Scientist: The target is the CRISPR-associated endonuclease Cas2 from Hyphomicrobiales: MPRARMFTVFAYDISDDRKRRRVATILEDSAVRVQNSVFEAWLSARQTEALKRRIEVLLVAGDNLRIYVLAQSGLSRSSAFGGPALGSTQTFLLI

The starting minibinder is: MSKLQKKAKKVLEENFKAFKKLLKALVKNTSSKKLQKHYKKVFKEGVKESRKVFGKAIKNGNDEQLKDFIEDHEENLSVMQKLLQ

Modelled complex:
């Protein structure tokens, strides 16, 4: 059975420049930036939770992180970068 | 259709409902009309692909494969429900 990947969007609002850059660095390992503070990727549930935990430890009162899951892919080949590109932008870090 | 096949289809549809709720929240919080259209398209294409690929997998799956499918999709649903809080 193919394992589900979720098309996941991370949107954050962080005022501290150093902290904001660290969050971006964490996300760039697994996702692609589509706006200054918005990243998207095809991730498993476990990958999403792991990224959420890594970012949450950096947040203080007044900061926020929003995570949205929009779709899933069940391609027979596991994809670290997502499903087929039928009219959607794919981002991948195959390294 | 077997009981496991029915359960697998049900949990898949529950995942689609959670995806739609998260899409609505994202669109509500996204000012870029270009990104809104992109995310709506990703959702529509994702549901279409999931029905095609996972529908075939459910139809052809043995009991062990169907149990793995259900567990995987229940895990995804749990993650999405936490995100909706």
């Amino acid at each position: 059975m193919p394992r589900a990947r979720m098309f996941t969007v991370f949107a954050y609002d962080i005022s501290d420049d150093r902290k904001r850059r660290r969050v971006a660095t964490i996300l760039e390992d697994s996702a692609v930036r589509v706006q200054n503070s918005v990243f998207e990727a095809w991730l498993s549930a476990r990958q999403t939770e792991a990224l959420k935990r890594r970012i949450e430890v950096l947040l203080v009162a007044g900061d926020n992180l929003r995570i949205y899951v929009l779709a899933q892919s069940g391609l027979s080949r596991s994809s670290a970068f997502g499903g087929p590109a039928l009219g959607s932008t794919q981002t991948f870090l195959l390294i | 259709m077997s009981k496991l096949q029915k359960k697998a289809k049900k949990v898949l549809e529950e995942n689609f409902k959670a995806f739609k709720k998260l899409l609505k929240a994202l669109v509500k919080n996204t000012s870029s009309k270009k990104l809104q259209k992109h995310y709506k398209k990703v959702f529509k294409e994702g549901v279409k692909e999931s029905r095609k690929v996972f529908g075939k997998a459910i139809k052809n799956g043995n009991d062990e494969q169907l149990k793995d499918f259900i567990e995987d999709h229940e895990e995804n649903l749990s993650v999405m429900q936490k995100l909706l809080q």

Colleague: Every structure and binding effect we discuss is a computed prediction, and none has been measured.

Scientist: The first step is L22R+Y39F+E75A. In the binder, Leu22 touches target Val69, and Glu75 forms a salt bridge with target Arg46. Binder Tyr39 lies against target Phe7, Val9 and Leu70 and hydrogen-bonds to target Glu40. What happens?

Colleague: It ranks worse, so the starting design remains the running best. The variant cannot be placed reliably on the target, leaving its contacts unknown. Any of the mutations could be responsible: arginine brings charge to a hydrophobic contact, phenylalanine lacks the hydrogen-bonding hydroxyl, and alanine cannot form a salt bridge.

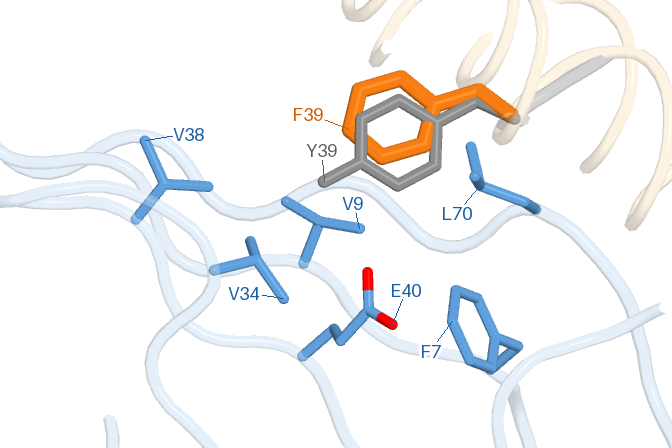
Y39F near target Phe7, Val9, Glu40 and Leu70, with the old side chain gray, the new one orange and target residues blue. Throughout, dashed lines are the polar contacts of just the one model drawn; the text follows the consensus of the predictions, so the two can differ.

Scientist: What about L22F+V42Y? Binder Leu22 meets target Val69, and binder Val42 meets target Phe7.

Colleague: The pair is predicted to be deleterious, and the binding mode is uncertain. Both mutations replace aliphatic side chains with larger rings, which may not fit.

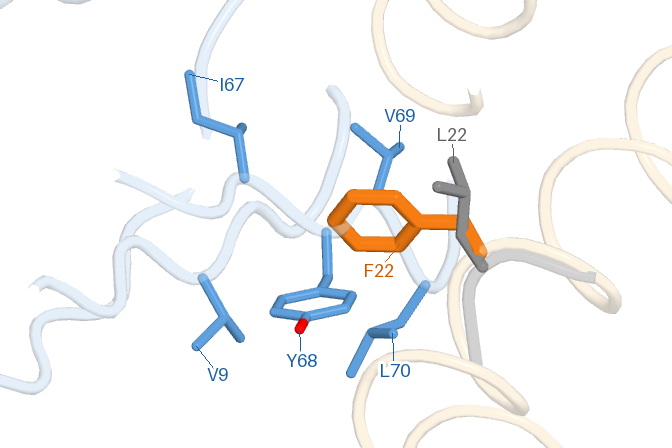
L22F near target Tyr68, Val69 and Leu70.

Scientist: Next is V42W+V53Y+V79W. These binder valines respectively touch target Phe7, graze target Pro2 and Gly74, and rest on target Ala45.

Colleague: This ranks worse than the starting design. No dependable complex emerges, but so much added bulk could hold the binder's helices away from the target.

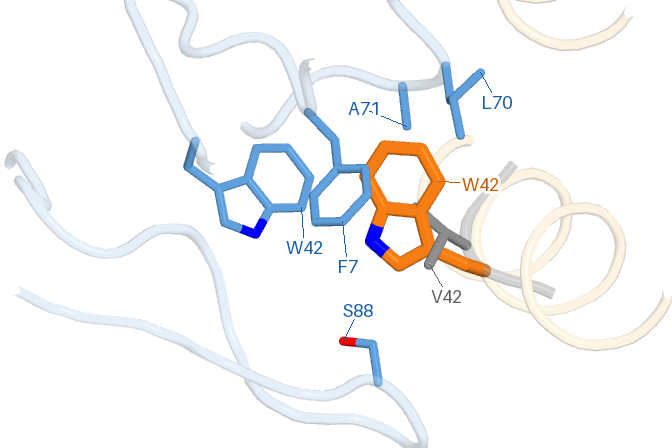
V42W near target Phe7, Trp42 and Leu70.

Scientist: And V42I+S50Q? Binder Val42 sits against target Phe7, while binder Ser50 hydrogen-bonds to the backbone of target Gln72.

Colleague: That ranks far better and becomes the running best, with both mutations carried forward. Binder Ile42 keeps the Phe7 contact, and binder Gln50 keeps the backbone bond while also lying against Gln72. Elsewhere, binder Val53 gains target Phe81, while binder Phe54 and Ala57 lose target Pro2 and Met1, respectively. Modestly longer side chains of similar chemistry may fill the interface better, though neither mutation can be credited alone.

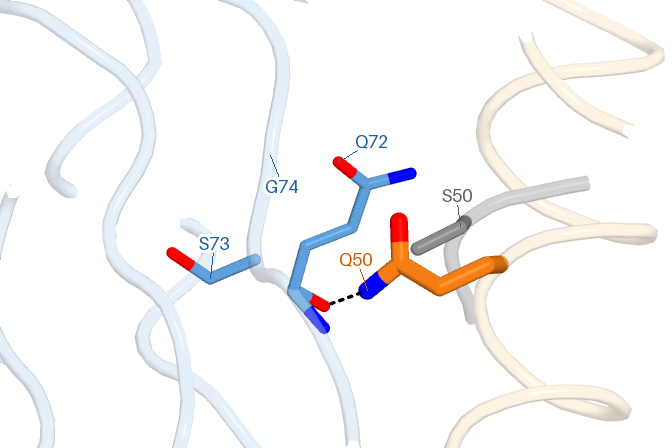
S50Q near target Gln72, Ser73 and Gly74.

Scientist: From there, how does A25L+F54I fare? Binder Ala25 touches target Tyr68, and binder Phe54 covers target Gln72 and Gly74.

Colleague: It is predicted to be strongly deleterious, with no trustworthy placement. Leucine may crowd Tyr68 where alanine fits, or isoleucine may be a poor substitute for a flat ring.

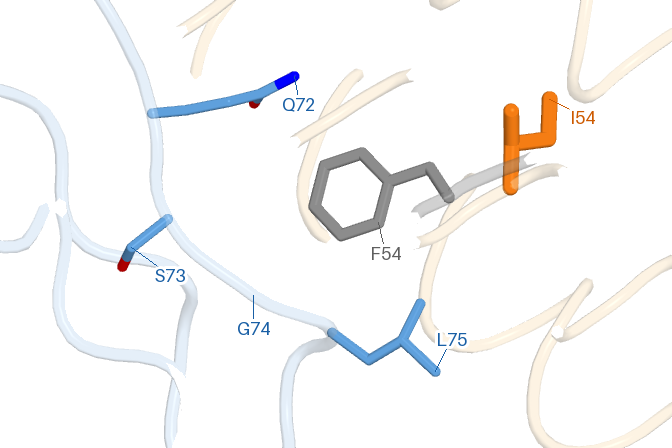
F54I near target Gln72, Ser73 and Gly74.

Scientist: Consider I42W+D72W. Binder Ile42 contacts target Phe7, and binder Asp72 hydrogen-bonds to the backbone of target Ala4.

Colleague: The variant ranks far worse, and its contacts are unresolved. Every aromatic at binder position 42 has come in a losing combination, suggesting limited room beside Phe7. Losing the aspartate's hydrogen bond could matter too.

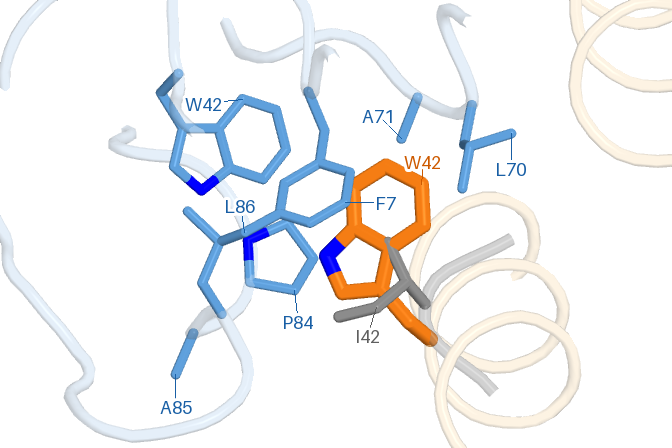
I42W near target Phe7, Trp42 and Leu70.

Scientist: What does H38Y+E75K do? Binder His38 hydrogen-bonds to target Glu40, and binder Glu75 now forms salt bridges with target Arg3 and Arg46.

Colleague: The predicted effect is strongly deleterious. Without a credible complex I can only infer why: lysine puts a positive charge beside the arginines, and tyrosine may be too long to reproduce histidine's bond.

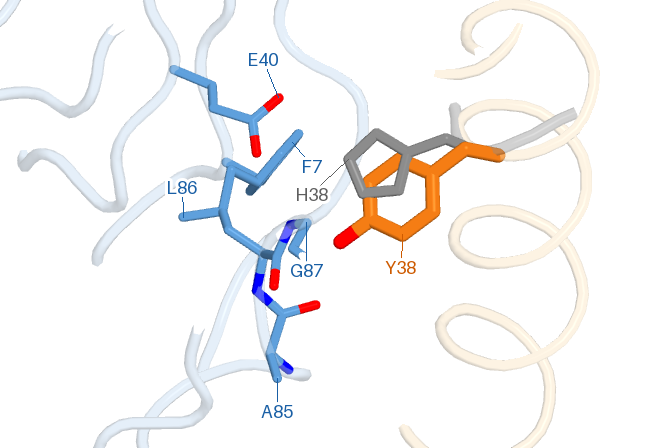
H38Y near target Phe7 and Glu40.

Scientist: Then L22Y+H38Y+E75Q. Binder Leu22 lies against target Tyr68 and Val69, binder His38 bonds to target Glu40, and binder Glu75 pairs with those same arginines.

Colleague: This ranks far worse, with no clear binding mode. Glutamine keeps glutamate's shape without its charge, which may weaken the attraction. But H38Y recurs and position 22 again receives a ring, so the causes cannot be separated.

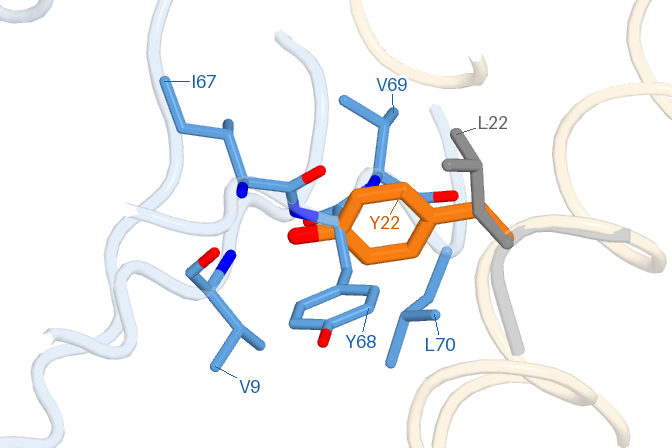
L22Y near target Tyr68, Val69 and Leu70.

Scientist: How about L12V+N29K, on the first helix? Binder Leu12 only brushes target Gln72, and binder Asn29 hydrogen-bonds to target Tyr68.

Colleague: Together they are predicted to be highly deleterious, and the binder's position becomes uncertain. Lysine could lose the Tyr68 bond and repel nearby target Arg66. Valine also favors helices less than leucine does.

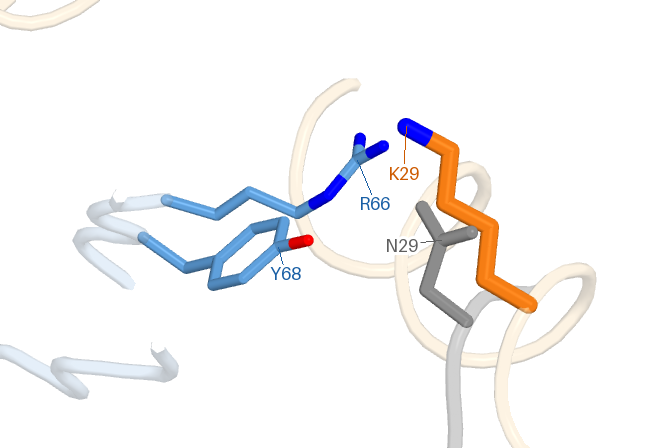
N29K near target Arg66 and Tyr68.

Scientist: Take L23M+A57E+E75K. Binder Leu23 rests on target Leu70, binder Ala57 has no consistent partner, and binder Glu75 bridges to target Arg3 and Arg46.

Colleague: It ranks far below the running best and yields no reliable contacts. Every replacement of Glu75 has removed its negative charge and appeared in a worse design. That suggests an acid suits this spot, although other mutations always accompany the change.

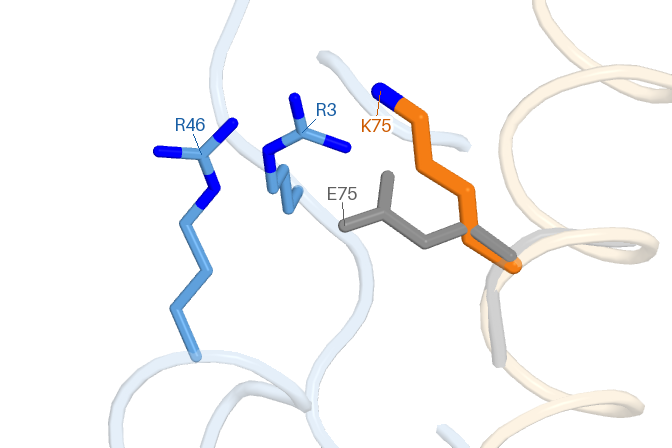
E75K near target Arg3 and Arg46.

Scientist: What follows from L23R+F43W+L83I? Binder Leu23 contacts target Leu70, which binder Phe43 just skims, and binder Leu83 contacts target Ile67.

Colleague: The ranking is far worse, and the complex is poorly defined. Arginine is an unlikely match for the hydrophobic Leu70. Tryptophan's size or isoleucine's branching near the backbone might also disturb the fit.

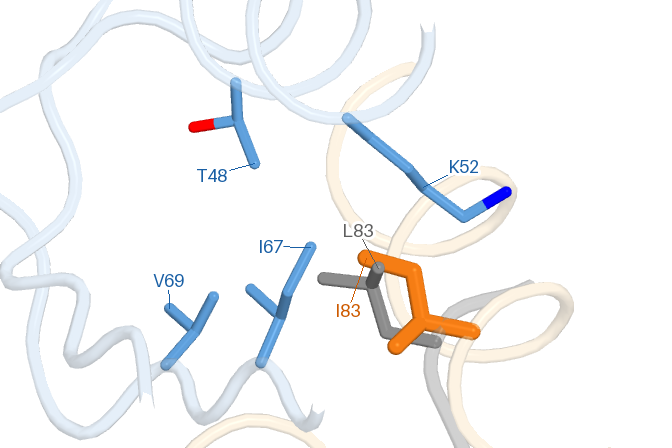
L83I near target Lys52, Ile67 and Val69.

Scientist: Now N15H+F19Y. Binder Asn15 makes glancing contact with target Gln72, and binder Phe19 lies along target Val69, Leu70, Ala71 and Gln72.

Colleague: These are predicted to be strongly deleterious as a pair. No placement is convincing enough to explain it. Tyrosine's hydroxyl may lack room at the tip of an already large ring, or histidine may fit poorly beside Gln72.

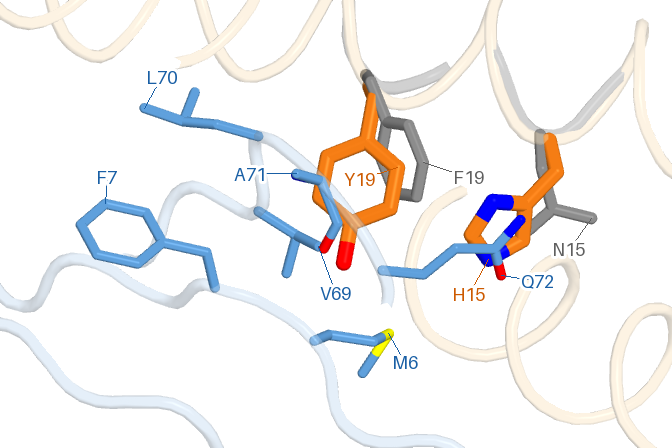
F19Y and N15H near target Val69, Leu70, Ala71 and Gln72.

Scientist: And L26F+Q50E+V79S? Binder Leu26 nestles among target Val9, Tyr68 and Leu70. Binder Gln50 touches target Gln72 and bonds to its backbone, and binder Val79 meets target Ala45 and Glu49.

Colleague: That design ranks far worse, with its docking unresolved. Glutamate cannot donate a hydrogen bond as serine and glutamine can, which may matter at position 50. Phenylalanine could also overfill its site, while serine at 79 gives up hydrophobic surface.

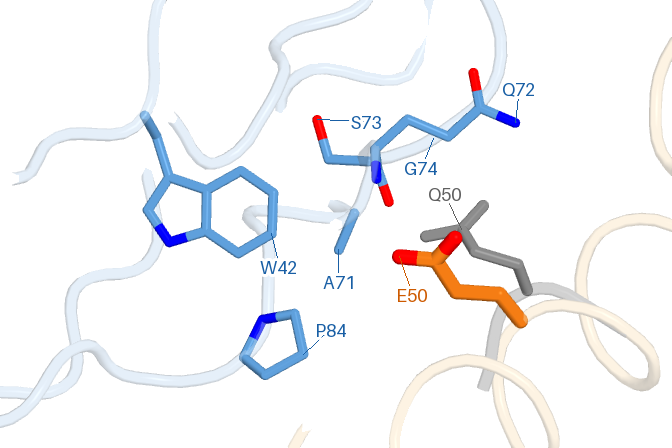
Q50E near target Ala71, Gln72 and Ser73.

Scientist: What of L22M+L35N? Binder Leu22 touches target Tyr68 and Val69, and binder Leu35 touches target Gln35.

Colleague: A strongly deleterious effect is predicted, and the new contacts cannot be established. Methionine stays hydrophobic, whereas asparagine is polar and less favorable in a helix, so L35N is the likelier suspect.

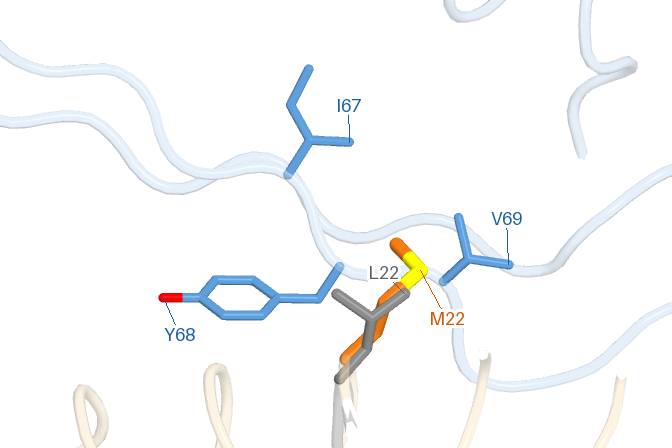
L22M near target Ile67, Tyr68 and Val69.

Scientist: Suppose the step is L35I+D68P+N76R. Binder Leu35 meets target Gln35, binder Asp68 grazes target Met1, and binder Asn76 lies against target Met6.

Colleague: It ranks far worse, without a settled binding mode. Proline may disrupt the third helix, and arginine is much longer than the asparagine it replaces. Those changes obscure any effect of isoleucine.

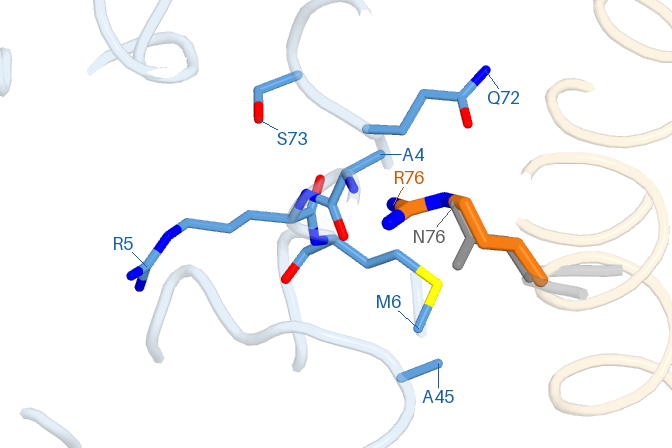
N76R near target Met6, Ala45 and Gln72.

Scientist: How does A25W+Q50L+F54Y compare? Binder Ala25 touches target Tyr68, binder Gln50 bonds to the backbone of target Gln72, and binder Phe54 contacts target Gln72 and Gly74.

Colleague: It is predicted to be highly deleterious, and no firm picture of the complex results. Leucine cannot make the side-chain hydrogen bond at 50, and tryptophan may crowd Tyr68. The tyrosine's contribution is unclear.

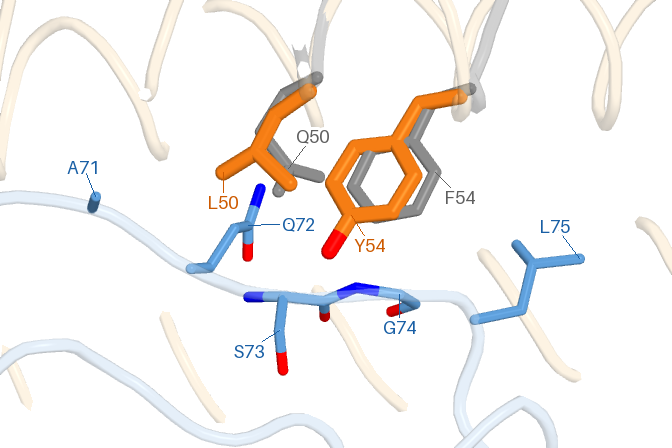
F54Y and Q50L near target Gln72, Ser73 and Gly74.

Scientist: Next is Q5K+L22M+E49N. Binder Gln5 and Glu49 have no lasting target contacts, and binder Leu22 rests on target Tyr68 and Val69.

Colleague: This ranks far better, and all three mutations enter the running best. Binder Met22 keeps leucine's partners, while binder Lys5 and Asn49 still have none. The binder shifts, bringing its Asn29 against target Arg66 and its His73 against target Gln72. Flexible methionine may accommodate that shift, but the contacts do not explain such a large gain. Its presence here does strengthen the suspicion that L35N caused the earlier loss.

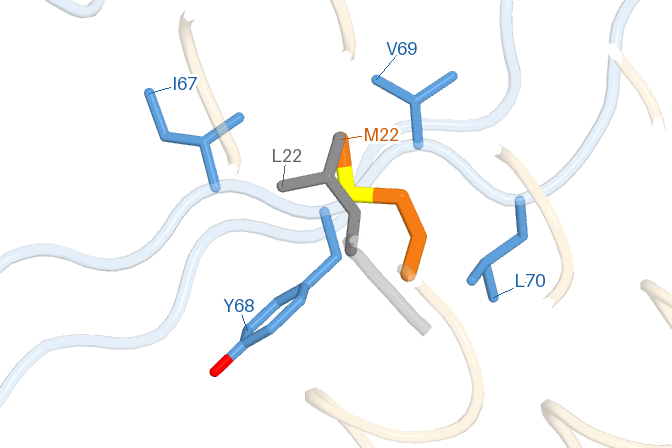
L22M near target Tyr68, Val69 and Leu70.

Scientist: And F19Q+V53E? Binder Phe19 lies along target Val69 through Gln72, while binder Val53 by now has no steady partner.

Colleague: The pair is predicted to be beneficial and joins the running best. Binder Gln19 touches target Leu70 and hydrogen-bonds to its backbone and to target Gln72. Binder Glu53 lies against target Ser73, bonding to it and to the backbone of target Gly74.

The binder shifts again. Its Asn15 gains a bond to target Gln72, its Asp72 meets target Arg3, and its Glu75 meets target Ala45. Meanwhile, binder Phe54 loses target Gly74 and binder His73 loses target Gln72. This strand and its adjoining loop seem to suit flexible polar side chains better than the tyrosines tried at both positions, though the mutations' shares are unknown.

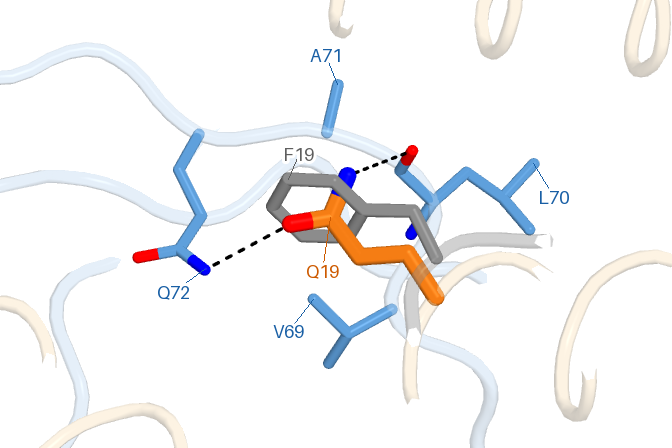
F19Q near target Val69, Leu70, Ala71 and Gln72.

Scientist: Which design is best overall?

Colleague: That one, carrying Q5K+F19Q+L22M+V42I+E49N+S50Q+V53E. It ranks far better than the start, and its interface is predicted with confidence.

Its sequence is: MSKLKKKAKKVLEENFKAQKKMLKALVKNTSSKKLQKHYKKIFKEGVKNQRKEFGKAIKNGNDEQLKDFIEDHEENLSVMQKLLQ

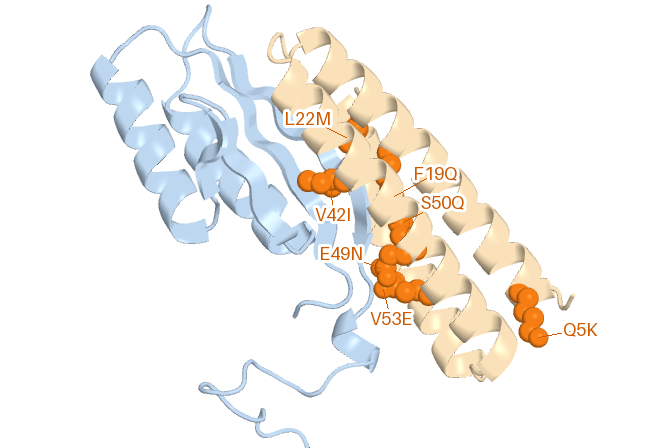
The whole final complex, with the target pale blue, the binder pale orange and side chains that differ from the start as orange spheres.

Scientist: So what does this target want from a binder?

Colleague: The predictions favor a closely fitted hydrophobic center on the target's Phe7, Val9 and Ile67 through Leu70. The binder supplies it with Met22, Leu23, a small Ala25, Leu26, Ile42, Met80 and Leu83. Its Tyr39 joins that center and, like its His38, hydrogen-bonds to target Glu40. Farther out, binder Leu35 covers target Val34 and Gln35, and binder Val79 meets target Met6, Ala45 and Glu49.

Around the center they favor hydrogen-bonding side chains: binder Asn15, Gln19, Gln50 and Asn76 around target Gln72, binder Glu53 at target Ser73 and Gly74, and binder Asn29 at target Tyr68. Acids appear to suit binder positions 72 and 75, although in the final model Asp72 holds the salt bridge to target Arg3 and Glu75 simply rests on target Ala45.

They disfavor combinations with aromatics at binder positions 22 or 42, extra bulk at 25, no hydrogen-bond donor at 50, no acid at 75, or proline within a helix. Because every step changes several residues, each of these preferences remains an inference.